Designing a small binder for a DUF234 domain-containing protein

How can a small protein grip a site where oily and aromatic side chains lie among charged ones? Covering the oily groups frees them from water, but any charge buried along the way needs a new partner. Here the target is a DUF234 domain-containing protein, or possibly one domain of it, from unclassified Lachnospiraceae, and the binder has 89 residues. All structures and changes in binding described here are computed, not measured.

Target sequence: MTPPIDSKRALGISGVLSSESIWYAKGGIDENETVQQGAQIDLLIDRRDKVINICEMKYSSDEYEIDKSYDGDLRNKIKRFRDLNNCRKSIQLTMITTYGVKKNKYSNIVGNQVVLDDLFC

Starting binder: DDVEELFKLLAEKLQLLSSENGPKYSFEVKTAKREKDTITIVVNVRKDGGKPREIVLPLPFRIKKEKFTDENVDILARFVINIAEKELR

The predicted pose of the binder on its target:
Amino acid sequence: MTPPIDSKRALGISGVLSSESIWYAKGGIDENETVQQGAQIDLLIDRRDKVINICEMKYSSDEYEIDKSYDGDLRNKIKRFRDLNNCRKSIQLTMITTYGVKKNKYSNIVGNQVVLDDLFC
Amino acid sequence: DDVEELFKLLAEKLQLLSSENGPKYSFEVKTAKREKDTITIVVNVRKDGGKPREIVLPLPFRIKKEKFTDENVDILARFVINIAEKELR
């Protein structure tokens, strides 16, 4: 994967050393016979300034609306990431969307945003 | 002209990404053209060899060729995959 130069610029972290990857956790039955859901992170920016941007890429023809179901999925994804990585860094959920995230009672989970204009214009 | 280049880059990226995740989805970029105030890209997607479904992506009318980086095309391709996962579940 090439460095996400335009995404980092939009986030104001062009000068921050980081590594970038895709991340996933496989679903299945754990040691306690509990079913674990799989999870995938589209873009993970692991920064040297003790922050991790967990990036979600979502298309919408308008501002993206986070609903109750997706809020749950996001919280599960973040929890799975923390649990599996024992990470002490601050996690910032970052949305990469077409036109931005619509403000509603679920949108406060979003720490940063990148829109399509930031990337192609 | 720039739209045709984006068409090629997106098609290549989708082919690459679909092979990495196994053959659950297959993609075909059908058209990419400028319209009144957008650029419209149409992609066919199939799940497990089923019926094709059209995904329509609007882009800003004024895009810059120097912005057709691997990062940006990868993000666009992931938008297509995201829609496919939502629409064909």

The starting binder meets the target through its third strand, the following loop and its second helix. Each round edits the best design so far and is compared with it.

1. What follows from R to D at position 62 and F to N at position 68, both in the loop, with F to R at position 79 in the second helix? Result: Predicted binding is far poorer, with no reliable placement of the binder. Binder R62 only grazes target C121, but F68 rests on target F120, and F79 on target M57, K58, Y59, I96 and T97. Losing two aromatic rings is a plausible cause, though the edits cannot be separated.

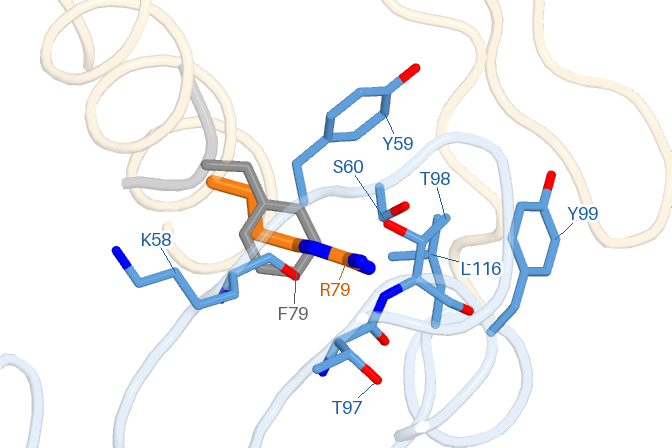
F to R at position 79, overlaid on the earlier pose near target K58, Y59 and L116, with the old side chain gray, the new one orange and target residues blue. Each close-up shows one of several predicted models, with close polar atoms joined by dashes; the discussion ignores those that don't recur across predictions.

2. What about I to H at position 63, in the loop? Result: The modelled interaction gets stronger, and the edit is kept. Isoleucine lies against target F120, whereas histidine touches target C121 and hydrogen-bonds to target D117. The binder also shifts, gaining a backbone hydrogen bond from its P58 to target Y59, so the benefit may extend beyond the edited residue.

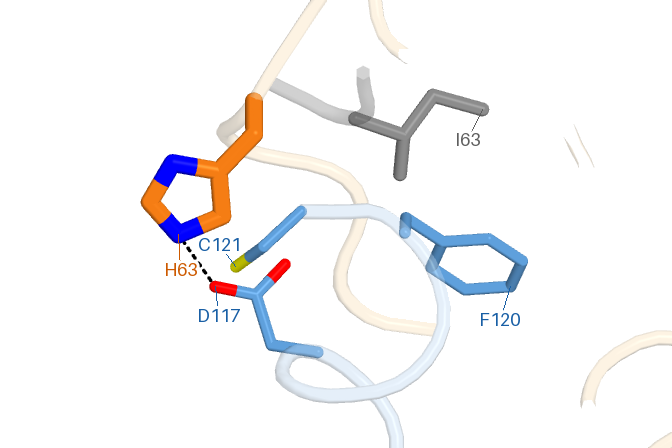
I to H at position 63 beside target D117, F120 and C121, with the old binder overlaid on the new pose.

3. How does the binder take R to K at position 62, L to K at position 76 and F to Y at position 79? Result: It is a much poorer predicted binder, with no dependable pose. Beforehand, R62 contacts target D117, L76 covers target F120, and F79 sits in a largely oily patch. Burying a lysine charge or a tyrosine hydroxyl could be costly, but no single edit can be blamed.

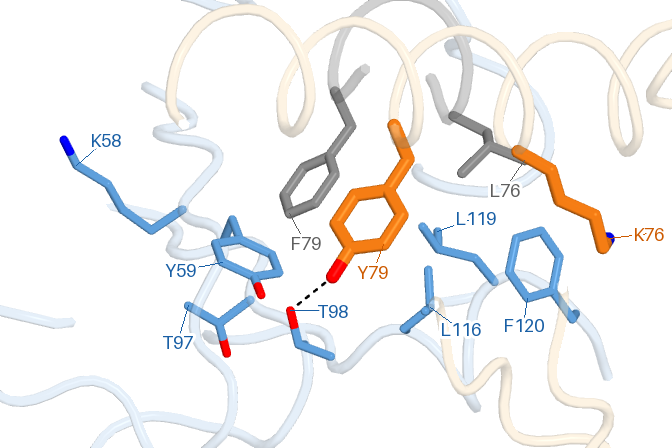
F to Y at position 79 and L to K at position 76, near target Y59, L116 and F120.

4. And R to A at position 62, alone? Result: This is predicted to impair binding severely, leaving no trustworthy pose. Arginine both leans on target D117 and hydrogen-bonds to it through the backbone. Alanine has the same backbone, so the side chain itself appears to contribute.

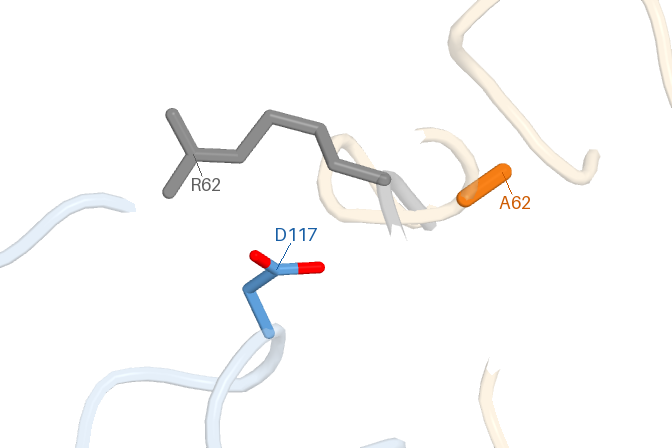
R to A at position 62, overlaid on the earlier pose beside target D117.

5. What does N to S at position 82, in the second helix, do? Result: The modelled interaction gets weaker. Both residues hydrogen-bond to target D42 and touch target M57, so the local contacts do not explain the drop. Elsewhere, some packing is gained, while binder L6 leaves target F120 and binder I75 leaves target I96.

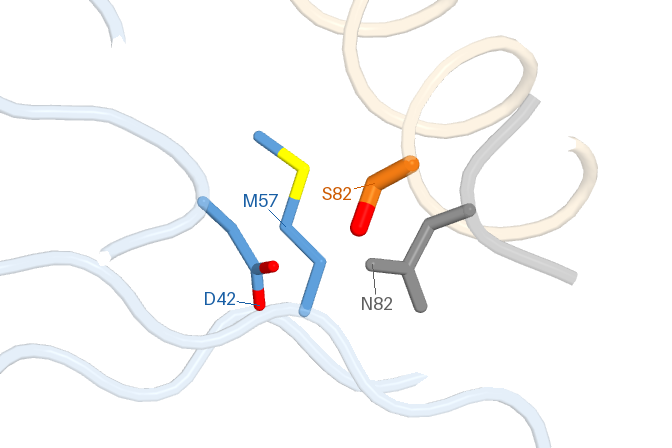
N to S at position 82, beside target D42 and M57.

6. Does P to K at position 58, in the third strand, make a difference? Result: Predicted binding is about the same, and the edit is not kept. Either residue hydrogen-bonds to target Y59 through its backbone, a contact that need not depend on the side chain.

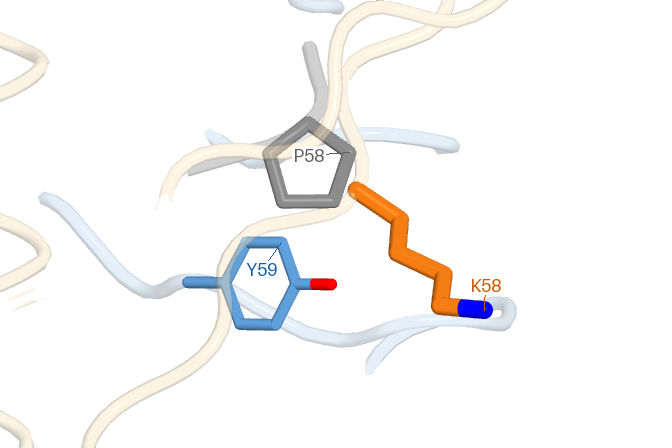
P to K at position 58, beside target Y59.

7. What comes of I to V at position 39, in the second strand? Result: The design is a better predicted binder, and the edit carries forward. Neither residue makes steady contact with the target, so the effect is presumably indirect. Binder K65 gains a salt bridge to target D117, while binder H63 loses its hydrogen bond to that residue.

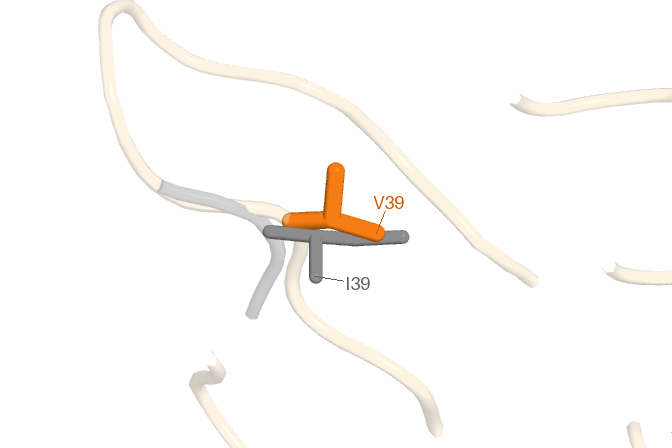
I to V at position 39, with no target residue close enough to draw.

8. What happens with E to D at position 4 in the first helix, P to N at position 58 and R to T at position 62? Result: Together they are predicted to improve binding, and all three stay. Position 4 remains off the interface, and binder N58 keeps the backbone bond to target Y59. T62 trades arginine's salt bridge with target D117 for a hydrogen bond, retaining the packing and the backbone bond. Binder L59 and F61 gain packing on target L116 and F120 respectively, while K65 lets go. Threonine's hydroxyl may offer what alanine could not, but its share of the gain is unknown.

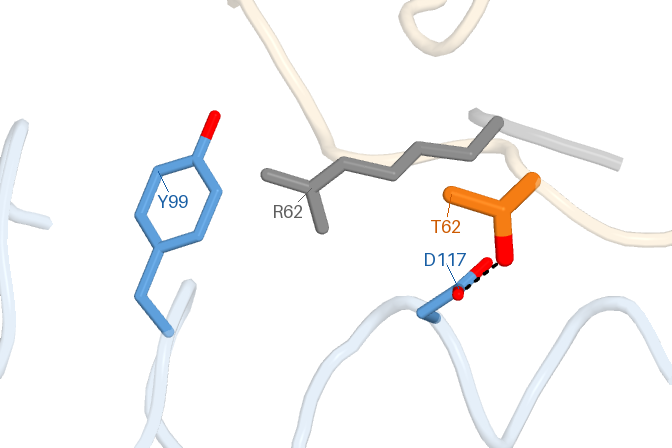
R to T at position 62, beside target Y99 and D117.

9. How about R to Y at position 78, in the second helix? Result: The modelled interaction is essentially unchanged, so arginine stays. Arginine forms a salt bridge with target E20 and touches target L43. Tyrosine spreads over target E20, I22, L43 and M57, and this broader packing may offset the lost charge pair.

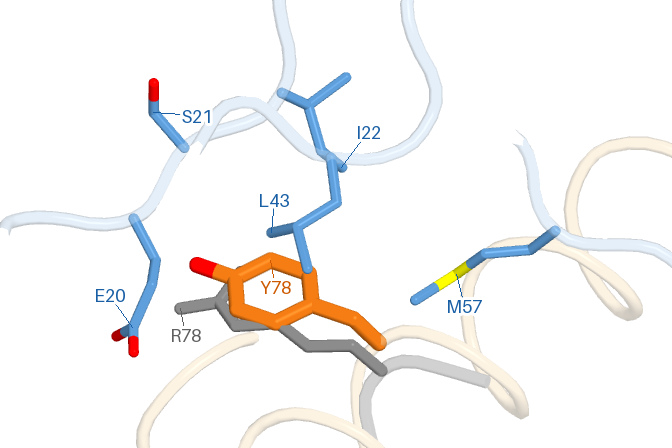
R to Y at position 78, among target E20, I22, L43 and M57.

10. What do L to R at position 57 in the third strand, F to Q at position 68 and D to N at position 74 in the second helix bring? Result: The modelled interaction gets much weaker. Binder R57 still touches target Y59, and N74 replaces a like-charge approach to target E20 with a hydrogen bond. However, Q68 loses the contact phenylalanine makes with target F120, and the binder moves. That loss is a suspect, though untested alone.

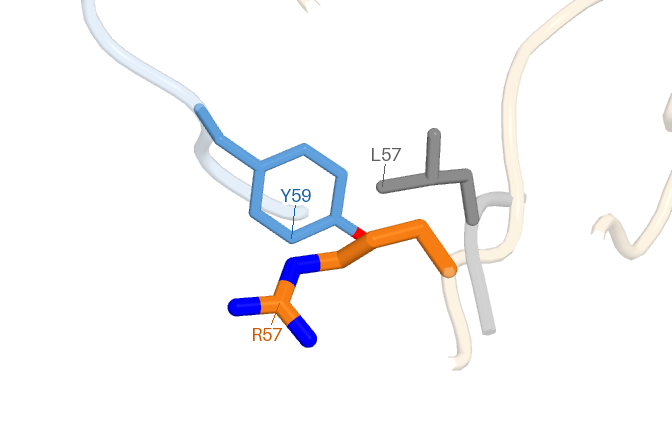
L to R at position 57, beside target Y59.

11. Does P to T at position 52, in a loop, matter? Result: Predicted binding holds level, and the edit is dropped. Neither residue has a lasting contact with the target, and no other contact changes.

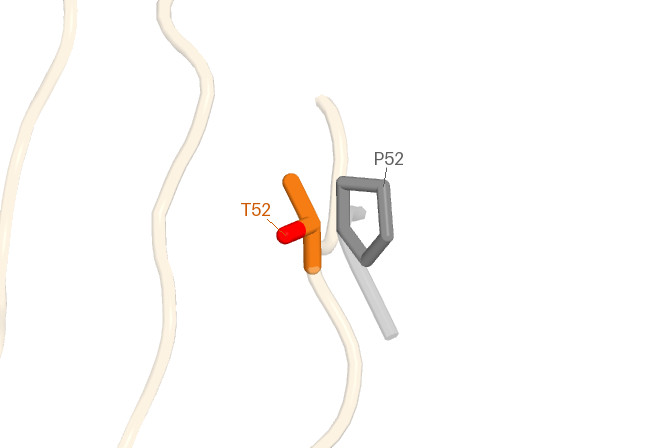
P to T at position 52, with no target residue near enough to show.

12. What follows from E to W at position 71, in the second helix? Result: The variant is a far poorer predicted binder. Glutamate just brushes target L11, while tryptophan presses on target P3, P4, S7 and L43. The pose changes, separating binder L6 from target F120 and binder P60 from target D117. The bulky ring seems to win its contacts at the expense of the overall fit.

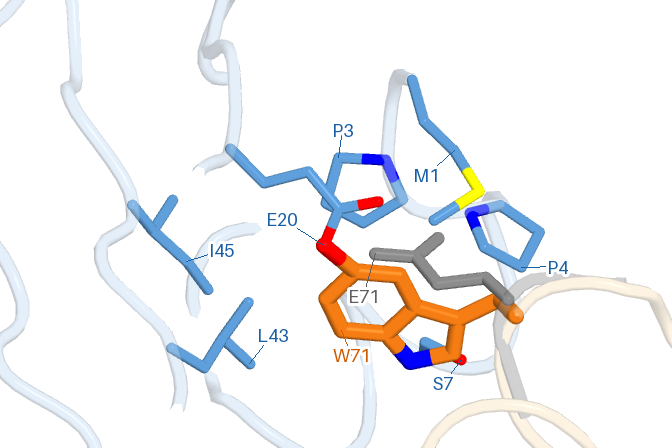
E to W at position 71 near target P3, P4, S7 and L43, with the old binder overlaid on the new pose.

13. What of K to I at position 86, late in the second helix? Result: Predicted binding falls sharply, and no convincing pose remains. Lysine forms a salt bridge with target D42 and a hydrogen bond to the backbone of target M57. Isoleucine can make neither, which apparently outweighs any relief from removing a positive charge near target K58.

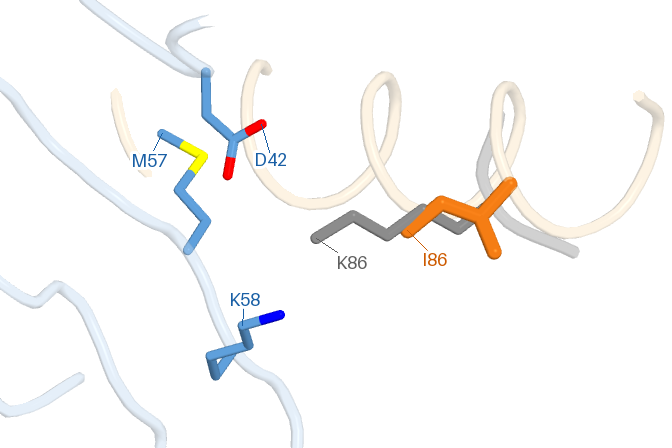
K to I at position 86, overlaid on the earlier pose near target D42, M57 and K58.

14. And N to F at position 58? Result: The design is neither a better nor a poorer predicted binder, so asparagine remains. The backbone bond to target Y59 persists, as with proline and lysine, suggesting that the main chain does the work here.

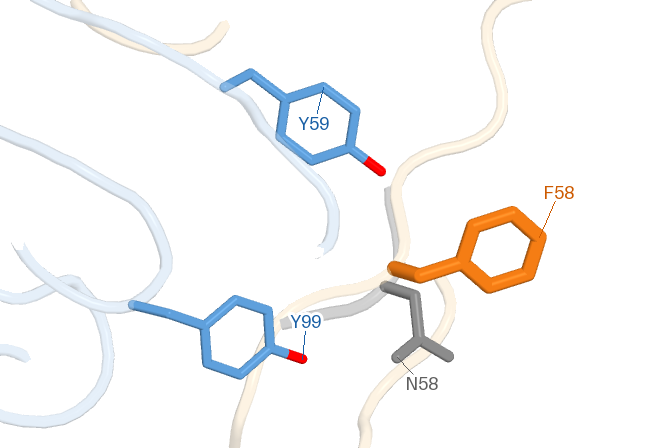
N to F at position 58, beside target Y59 and Y99.

15. What is the effect of K to M at position 67, in the loop? Result: It is predicted to impair binding greatly. Lysine has no stable target contact at this stage, whereas methionine reaches target F120 and C121. The binder shifts, losing the contact of its L6 with target F120 and the salt bridge from its R78 to target E20. New oily contact may again favor a worse pose.

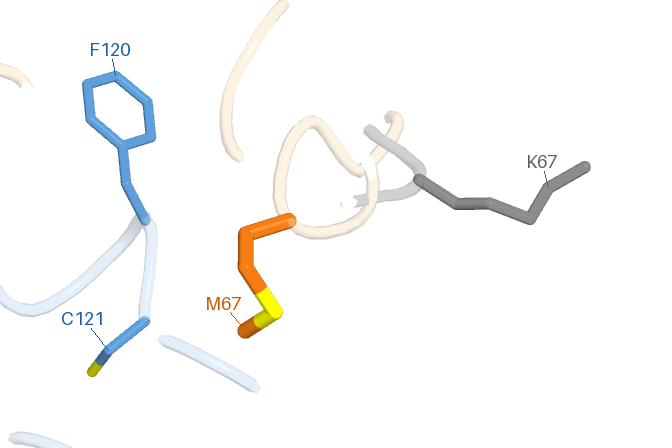
K to M at position 67 near target F120 and C121, with the old binder overlaid on the new pose.

16. How does L to W at position 57 fare? Result: The modelled interaction stays about as strong, and leucine is retained. Both side chains rest on target Y59, and the larger ring finds no additional partner.

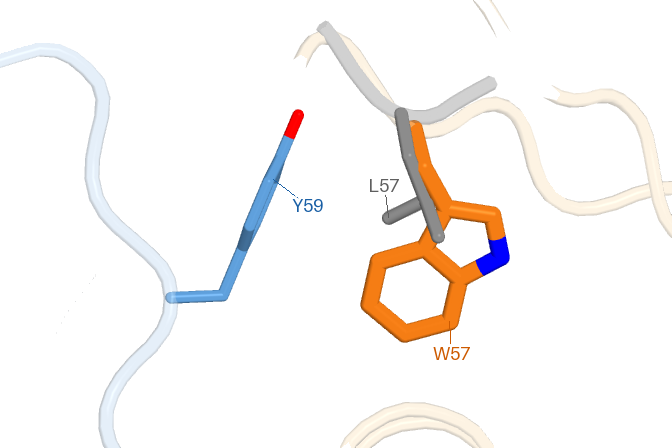
L to W at position 57, beside target Y59.

17. What happens on going back, H to I at position 63? Result: The modelled interaction becomes far weaker. Histidine touches target F120 and C121, isoleucine only F120. The binder moves, and its residues 57 to 59 lose hold of target Y59. Together with round 2, this suggests that histidine favors a pose with the third strand well seated.

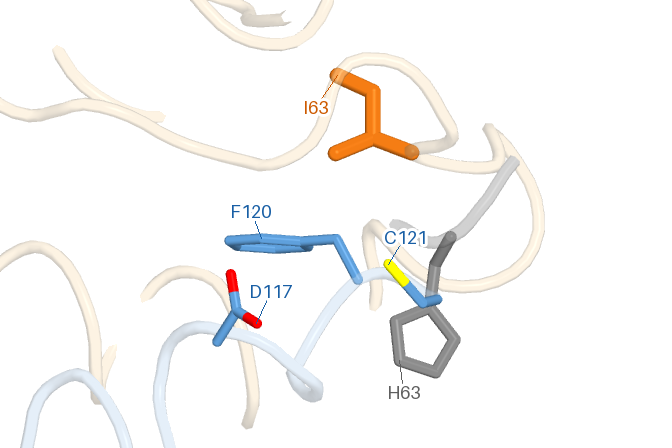
H to I at position 63, beside target D117, F120 and C121.

18. What about R to M at position 78? Result: This makes a poorer predicted binder. Methionine gives up target E20 and L43 for D42 and M57, and the pose shifts. Arginine and tyrosine both reach E20 and L43, so those contacts may matter more than the charge itself.

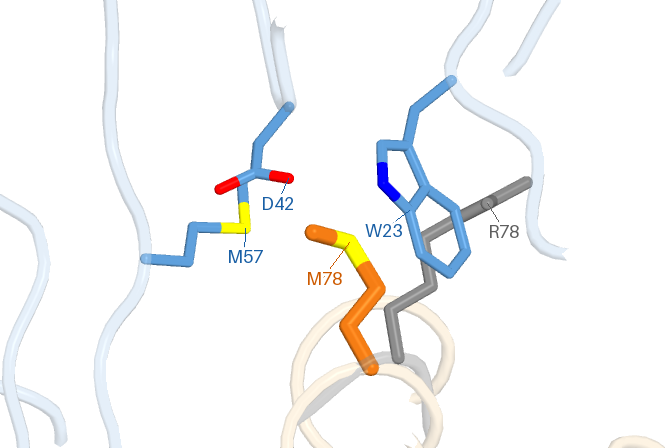
R to M at position 78 near target W23, D42 and M57, with the old binder overlaid on the new pose.

The best design overall comes from round 8. It carries D4, V39, N58, T62 and H63, has a confidently modelled interface, and is a far better predicted binder than the start.

Final binder: DDVDELFKLLAEKLQLLSSENGPKYSFEVKTAKREKDTVTIVVNVRKDGGKPREIVLNLPFTHKKEKFTDENVDILARFVINIAEKELR

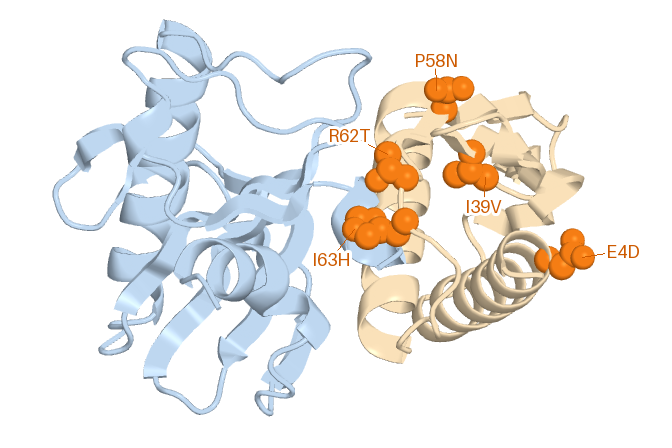
The whole final complex, with the target pale blue, the binder pale orange and the side chains that differ from the start as orange spheres.

So what does this target want? The predictions favor an oily center. Binder F79 lies against target M57, Y59, I96 and L116, flanked by binder I75 and I83, while binder L6, L59, F61, F68 and L76 gather around target F120. Every variant with a polar replacement at 68, 76 or 79 fares much worse, though always alongside other edits.

Around that center, the predictions favor binder H63 against target F120 and C121, T62 or R62 engaging target D117, and K86 with N82 facing target D42. Binder position 78 accepts arginine or tyrosine reaching target E20 and L43. Beside target Y59, position 57 takes leucine or tryptophan, and position 58 tolerates varied side chains. Valine at 39 is preferred to isoleucine, apparently indirectly.

The predictions argue against alanine at 62, serine at 82, isoleucine at 63 or 86, and methionine at 78. They also disfavor methionine at 67 and tryptophan at 71, where added contact comes with a displaced binder.